The target is a DUF1349 domain-containing protein from bacteria, possibly a single domain of it. The site is a face of beta strands and their adjoining loops, rich in arginine and lysine, with a few hydrophobic patches.

Target sequence: MNRLLAVVLSAGVSAAVAGARGPIGIFTTQTNVGRATGAASYDPQQRTYVIAGSGQNMWDARDDFHFVWKRINGNFILSTHARFIGAGVEPHRKIGWTIRPSFAPGSAHVTAALHGNGLMSLQFRRQAGGITEEEKSADSLPDADAVIRLERRDGEYFLSVARVGDTLVTQRLTRVSLPDTVYVGLFVCSHNDTVTERAMFSHVRITKTQHD

Starting minibinder, 72 residues: MKPKKYPVYPYDDDDLEILGLAIAYVDDDGKVHIDVPGHEFEILEILREADRTSVILEIDGGEYEVVISLKD

Predicted complex (target, then binder):
Amino acid sequence: MNRLLAVVLSAGVSAAVAGARGPIGIFTTQTNVGRATGAASYDPQQRTYVIAGSGQNMWDARDDFHFVWKRINGNFILSTHARFIGAGVEPHRKIGWTIRPSFAPGSAHVTAALHGNGLMSLQFRRQAGGITEEEKSADSLPDADAVIRLERRDGEYFLSVARVGDTLVTQRLTRVSLPDTVYVGLFVCSHNDTVTERAMFSHVRITKTQHD
Amino acid sequence: MKPKKYPVYPYDDDDLEILGLAIAYVDDDGKVHIDVPGHEFEILEILREADRTSVILEIDGGEYEVVISLKD
């Protein structure tokens, strides 16, 4: 699309002029959830995202993280290769995909989280203000460039993970229900609100699928 | 395994529908056999699971996904 036409609009116009600011790759924009700071950049030639985030944790009734997101409905597959940049500070720093109906720190959610120590898990909160529950992957992915795929299929969620190049191992989650329209996106939480952690994401794809 | 028809799903774009149907299967050696009638394509990535294989295609500068079931 030729942005010369579009853009025409003045920089001082409303904050809601999303077309004037451009997206972050395929995502609409970024935001801090809870008490977090962060930033994101997209390299269109390499098709890579570098996302930085702080945040004390994503647990219990409150999540603090940096979120790069878009709005979506229906069935979909969220897919990325993901890795941490650097050795990091906290073993439970986490990155991956999250699906949430709101930006509230206590929102319901389904999250695919790769931790700094290699733990891969589905984390979820069933309803706003509730606690966080977790289903851990059997395999650990320390120091990995990981494939993380999080799929919604008619109200159920599937997490498929492996090291890049390996056969994916899939786990199913049926104990959480989210509204049809949600925000989905990539996140970073440093597990230490004085530390910013960075991750690289590539092969980032959101595929709309159909109801069966 | 016999070839079956599968939807060719687009990247997320709110108003896009499936491009069409692919005819595909994965043989006993794990090789993906896929045709998308009426379209030239390239395979960008193959992502294997125990009961299905996802194939990422480039068609006319766009990316698409076909999810091949390994269960008969």

All structures here, and all verdicts on whether a change strengthens, weakens or preserves binding, are computed rather than measured.

Round 1 makes E49F+E63R. Binder loop residue E49 hydrogen-bonds to target S160 and T170 and rests on L168, while E63, in strand 6, forms salt bridges with target R47 and R205. Given these changes, the variant is expected to bind far more weakly than the parent sequence, the best design so far. No reliable pose emerges. Charge reversal beside two arginines is a plausible cause, though it is not isolated.

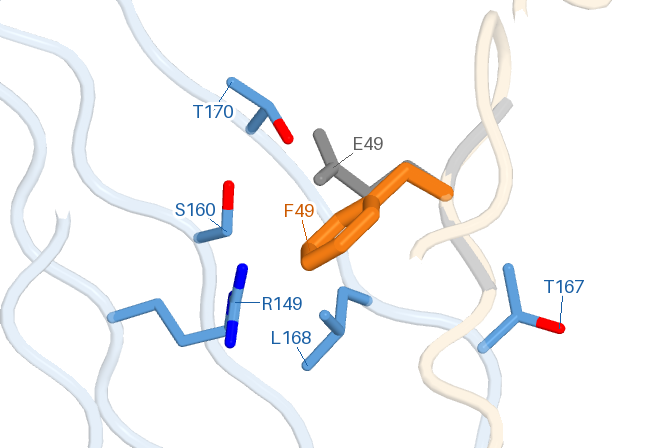
E49F laid onto the parent's pose, old side chain gray and new orange, with target S160, L168 and T170 in blue. These views use one predicted model apiece and draw its polar contacts as dashes; the text counts only contacts that most of the models share.

Round 2, E49L+I56L, alters the same loop residue and strand 5's I56, which lies against target R205. Swapping in both leucines is predicted to leave a much weaker binder. The variant cannot be placed with confidence, so there are no contacts to explain the loss.

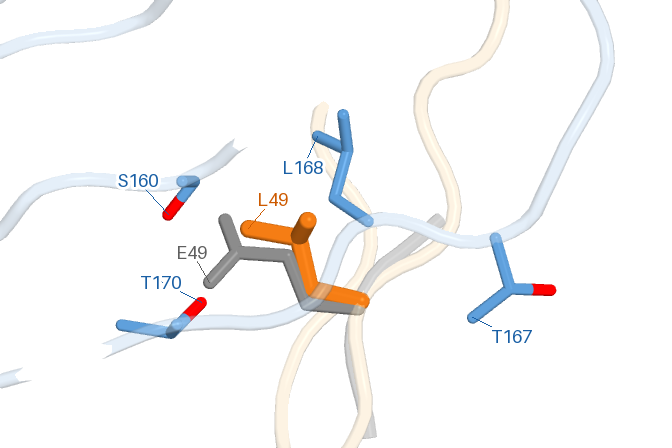
E49L laid onto the parent's pose, near target S160, L168 and T170.

Consider next Y9S, in strand 1, where the tyrosine lies across target T207, T209 and Q210. It hurts predicted binding badly. No dependable pose results, probably because serine is too small to cover that stretch.

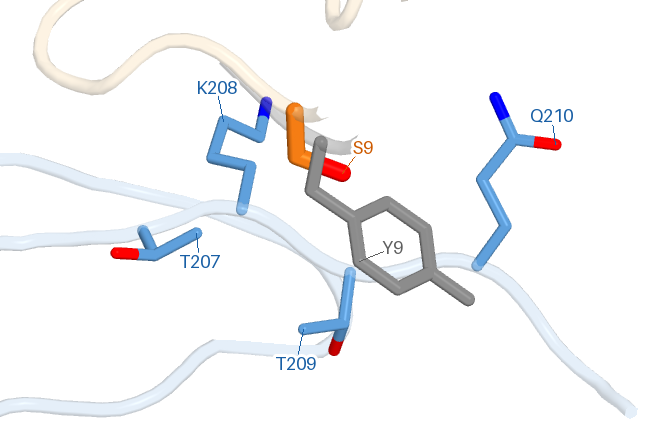
Y9S with target T207, T209 and Q210.

Round 4, P10K, replaces a strand 1 proline whose backbone hydrogen-bonds to that of target K208. Relative to the parent sequence, predicted binding improves, and the change is kept. The lysine only grazes target T207, so the contacts do not explain the gain.

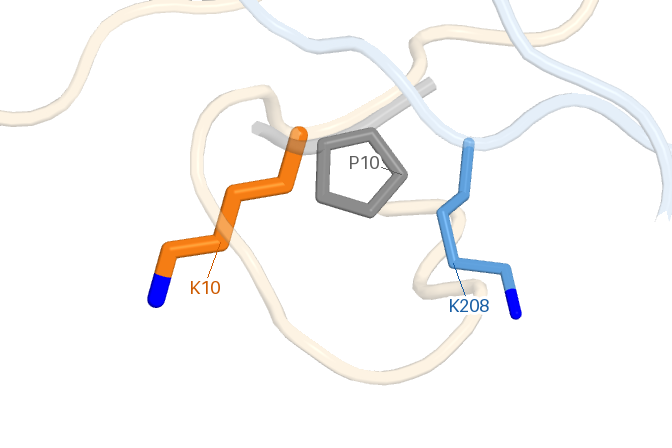
P10K beside target K208.

Round 5 makes D13A+V67I. Binder D13, in a loop, brushes target K208, and V67, in strand 6, brushes target I77. The pair is a predicted improvement and is carried forward. A13 now also skims target K70, and I67 target T209. These contacts are faint, and neither change can be credited alone.

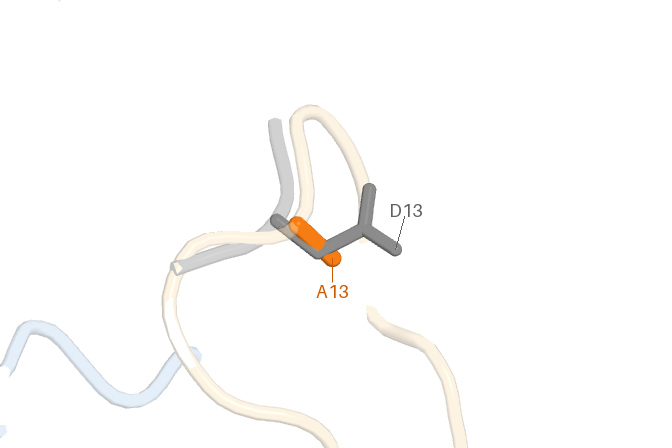
D13A, with no target residue close enough to draw.

Round 6 makes Y9I+I56V. Binder Y9 covers target T207, T209 and Q210 and by now hydrogen-bonds to the Q210 backbone; I56 meets target R205. The computed outcome against the parent sequence is a wash, and the pair is not kept. I9 retains target T207 and V56 retains R205, while binder E65 gains packing against T207 and binder L16 loses it against T209. A sizeable hydrophobic side chain may be adequate at position 9.

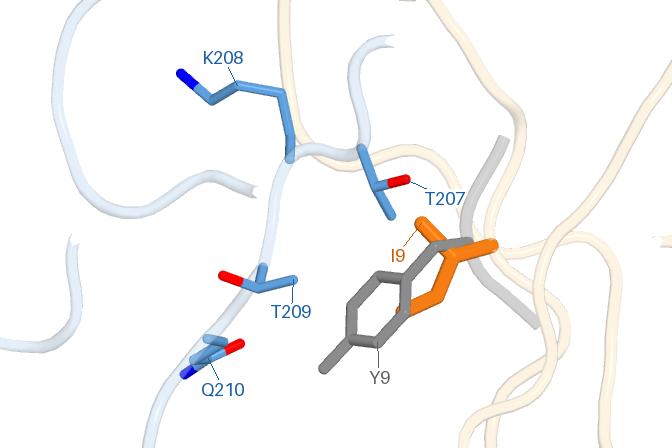
Y9I with target T207, T209 and Q210.

Round 7, P7Q, alters a strand 1 proline in glancing contact with target Q210. Given this change, the variant is expected to fall short of the parent sequence. The glutamine does hydrogen-bond to Q210, but that may not repay the loss of proline's rigidity.

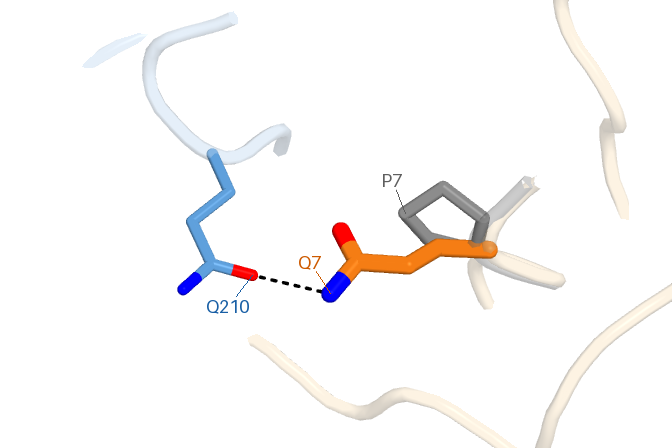
P7Q beside target Q210.

Round 8 makes D12W+R52Y. Binder loop residue D12 rests on target I26 and hydrogen-bonds to the I206 backbone. R52, in strand 5, forms a salt bridge with target E151, close to R153. Swapping in the aromatics is predicted to weaken the binder. W12 keeps the packing and backbone pairing but lacks aspartate's additional hydrogen bond. Y52 leans on target R149 and hydrogen-bonds to it and S160. Binder L47 and S54 lose their R149 contacts, and E49 trades its S160 bond for packing against T170. Either change could be responsible.

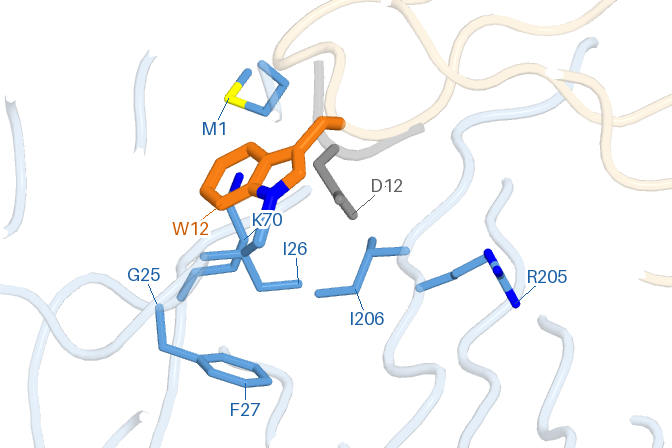
D12W with target I26, K70, R205 and I206.

Next comes L47R+A50R. Binder L47, in strand 4, lies against target R149, and loop residue A50 skims target L168. The pair hurts modelled binding severely. The arginine at binder position 47 hydrogen-bonds to target S79 but sits near R149 and R205, while R50 finds no stable partner. Binder E49 gains a salt bridge to R149, but E45 loses its bond to target H81 and I56 its packing against R205. Charge repulsion is a likely contributor.

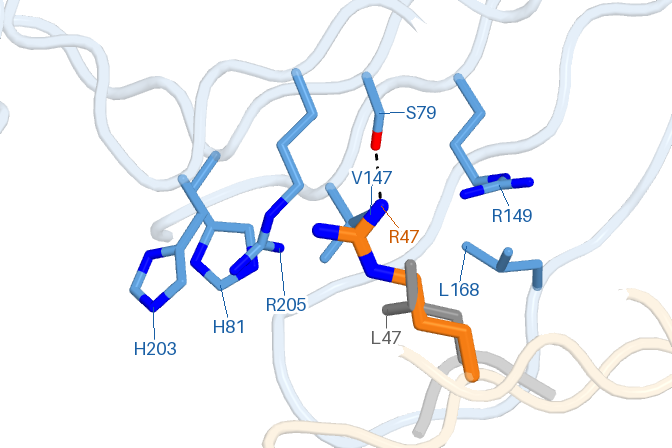
L47R with target S79, R149 and R205.

Round 10, S54Y, replaces a strand 5 serine that hydrogen-bonds to target R149. Predicted binding stays about level, and the parent sequence stands. The tyrosine lies against target R149 and L168, while binder E49 loses its bond to S160. Added packing may offset the lost hydrogen bonds.

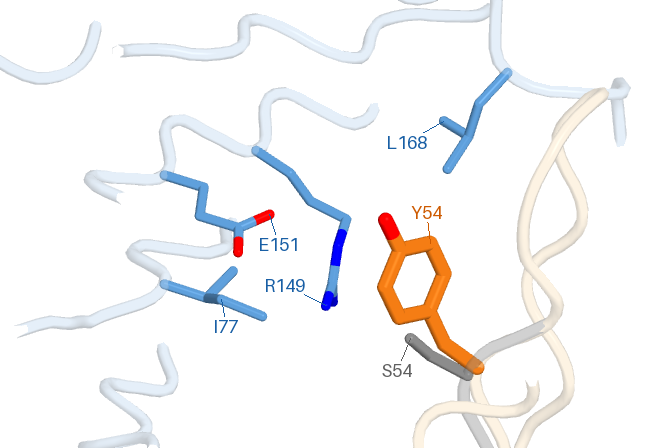
S54Y with target R149 and L168.

Round 11 tries R52Y alone, at the binder arginine paired with target E151. It is predicted to be a major setback. Here the tyrosine only grazes target R153, suggesting that the salt bridge is worth more than any relief from neighbouring positive charge.

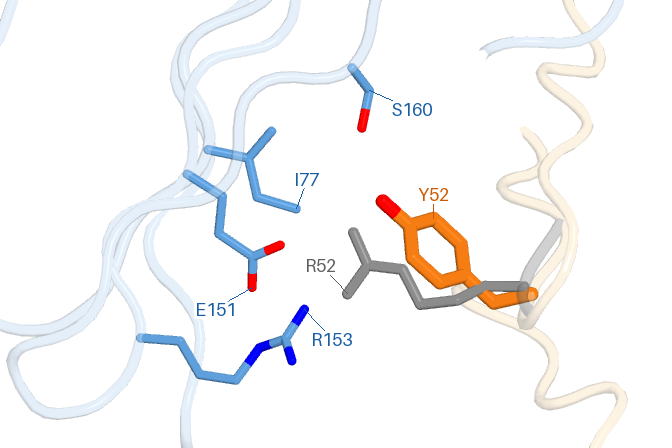
R52Y with target E151 and R153.

Round 12, E45N, alters a strand 4 glutamate that hydrogen-bonds to target H81 and forms a salt bridge with R205. The computed outcome is a loss. Shorter and uncharged, asparagine holds neither partner. Binder S54 and I56 also lose their contacts with target R149 and R205, so the glutamate may help seat the surrounding strands.

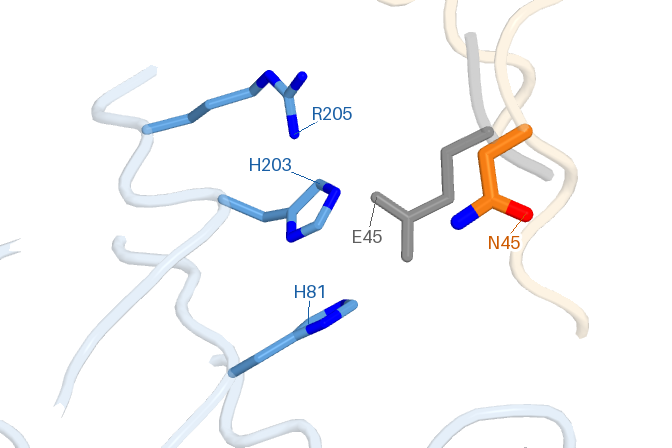
E45N with target H81, H203 and R205.

Round 13, R52T, returns to the partner of target E151. Given threonine there, the variant is expected to fall far short of the parent sequence. It makes no lasting target contact. Both a large and a small neutral residue fare poorly, which points to the missing salt bridge.

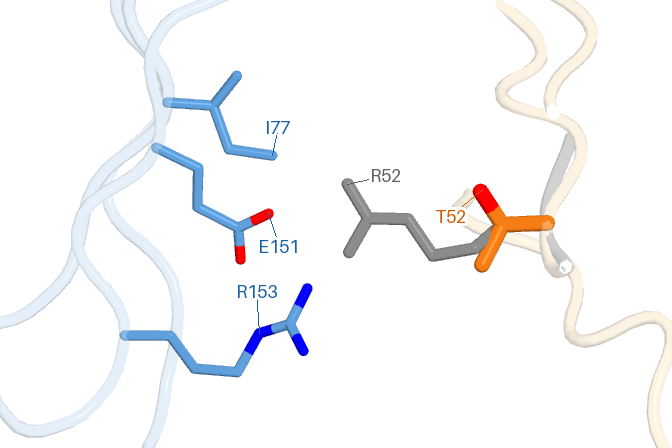
R52T with target I77, E151 and R153.

Round 14, E49S, shortens the binder loop residue that reaches target S160, T170 and L168. Swapping in serine is predicted to leave a roughly equal binder, and it is not kept. Only the L168 packing remains. The two hydrogen bonds therefore seem dispensable, and their loss alone is unlikely to explain rounds 1 and 2.

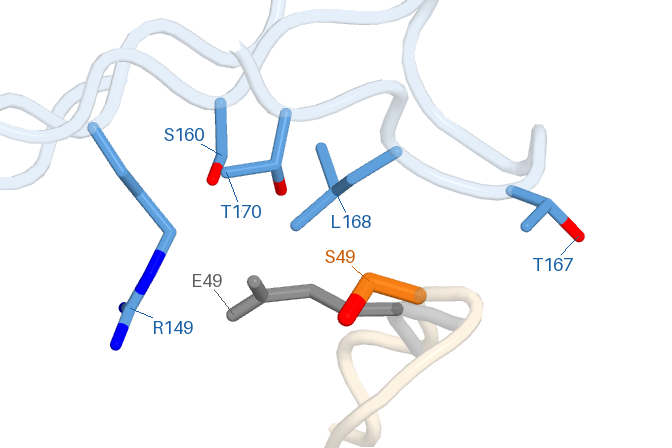
E49S with target S160, L168 and T170.

Now take Y9S+I67R. Binder Y9 spans target T207, T209 and Q210, and I67 lightly touches target I77 and T209. The pair hurts predicted binding greatly. S9 merely brushes target T207 and K208. R67 rests on target I77 and forms a salt bridge with E151, near the like-charged R153. Binder Y11 gains packing against target I206, and S54 loses its R149 bond. The serine could account for the loss, as round 3 suggests, but the arginine's share is unknown.

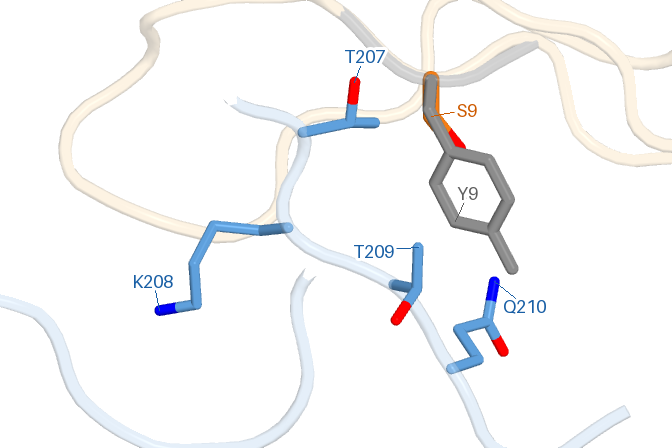
Y9S with target T207, K208, T209 and Q210.

Round 16, Y11V, alters a loop tyrosine lying against target R205 and T207. Relative to the parent sequence, modelled binding improves, and the change is kept. Valine retains R205, and binder E65 gains packing against T207. The smaller side chain may let its neighbour settle closer.

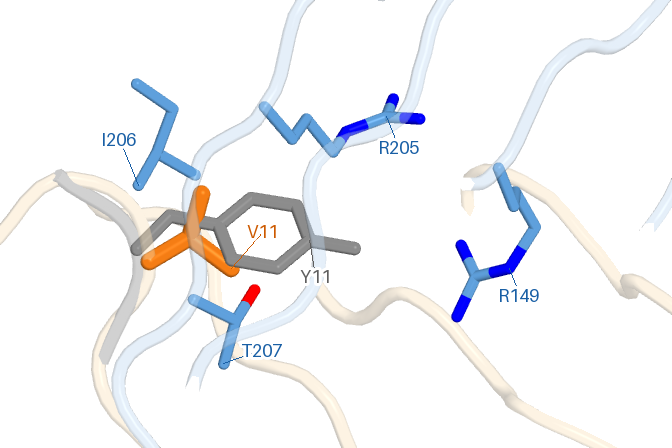
Y11V with target R205, I206 and T207.

Round 17, L16V, trims a loop leucine that contacts target T209 and Q210. It is predicted to be a wash, and the leucine stays. Valine meets target K208 and T209, apparently exchanging one patch of packing for a comparable one.

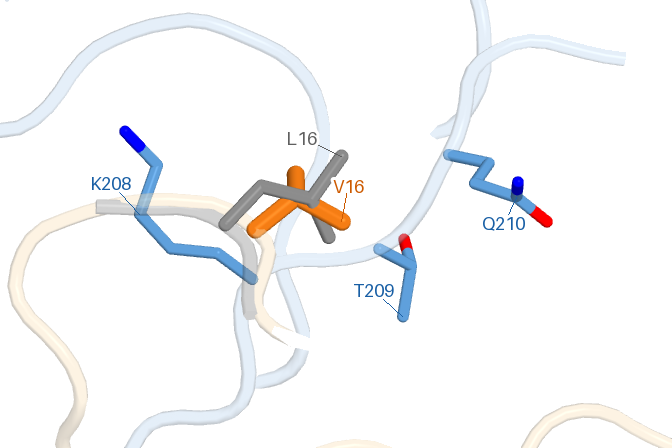
L16V with target K208, T209 and Q210.

Round 18, D12N, neutralizes the binder aspartate that rests on target I26 and bonds to the I206 backbone. The computed outcome against the parent sequence is about even, and the change is not kept. Asparagine preserves those contacts, and binder L47 gains packing against target V147. Hydrogen bonding seems to matter more here than charge.

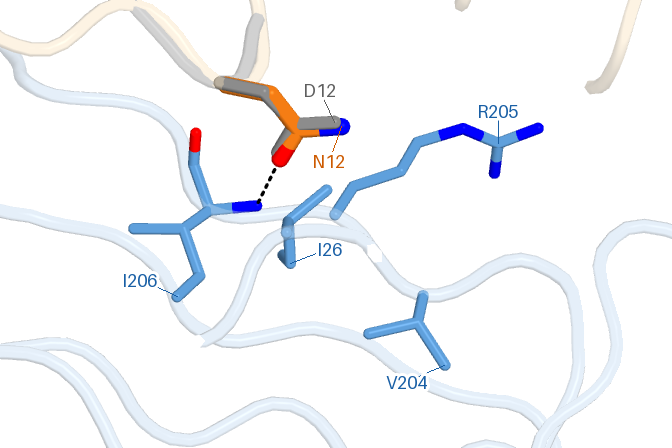
D12N with target I26 and I206.

The best design overall carries P10K+Y11V+D13A+V67I and is predicted to bind far better than the start, with a confidently modelled interface.

Final sequence: MKPKKYPVYKVDADDLEILGLAIAYVDDDGKVHIDVPGHEFEILEILREADRTSVILEIDGGEYEVIISLKD

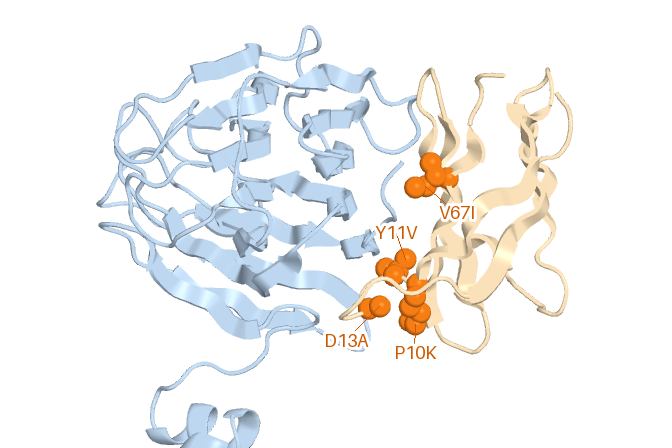
The final complex, target pale blue and binder pale orange, with side chains that differ from the start as orange spheres.

The predictions favor a binder that complements this site's charges: E45, E63 and E65 facing target arginines R47, R149 and R205, and R52 facing target E151. Single changes support E45 and R52, while the case for E63 and E65 rests mostly on modelled contacts. The predictions also favor a bulky side chain at binder position 9, valine over tyrosine at 11, and aspartate or asparagine at 12 for bonding to the target I206 backbone. Hydrophobic residues at 47 and 56 lie against target R149 and R205. Proline at 7, lysine at 10 and the A13 and I67 pair are preferred for less evident reasons, and positions 16, 49 and 54 allow some variation. The changes to avoid are serine at 9, neutral replacements at 45 or 52 and, probably, new positive charge beside the target's arginines.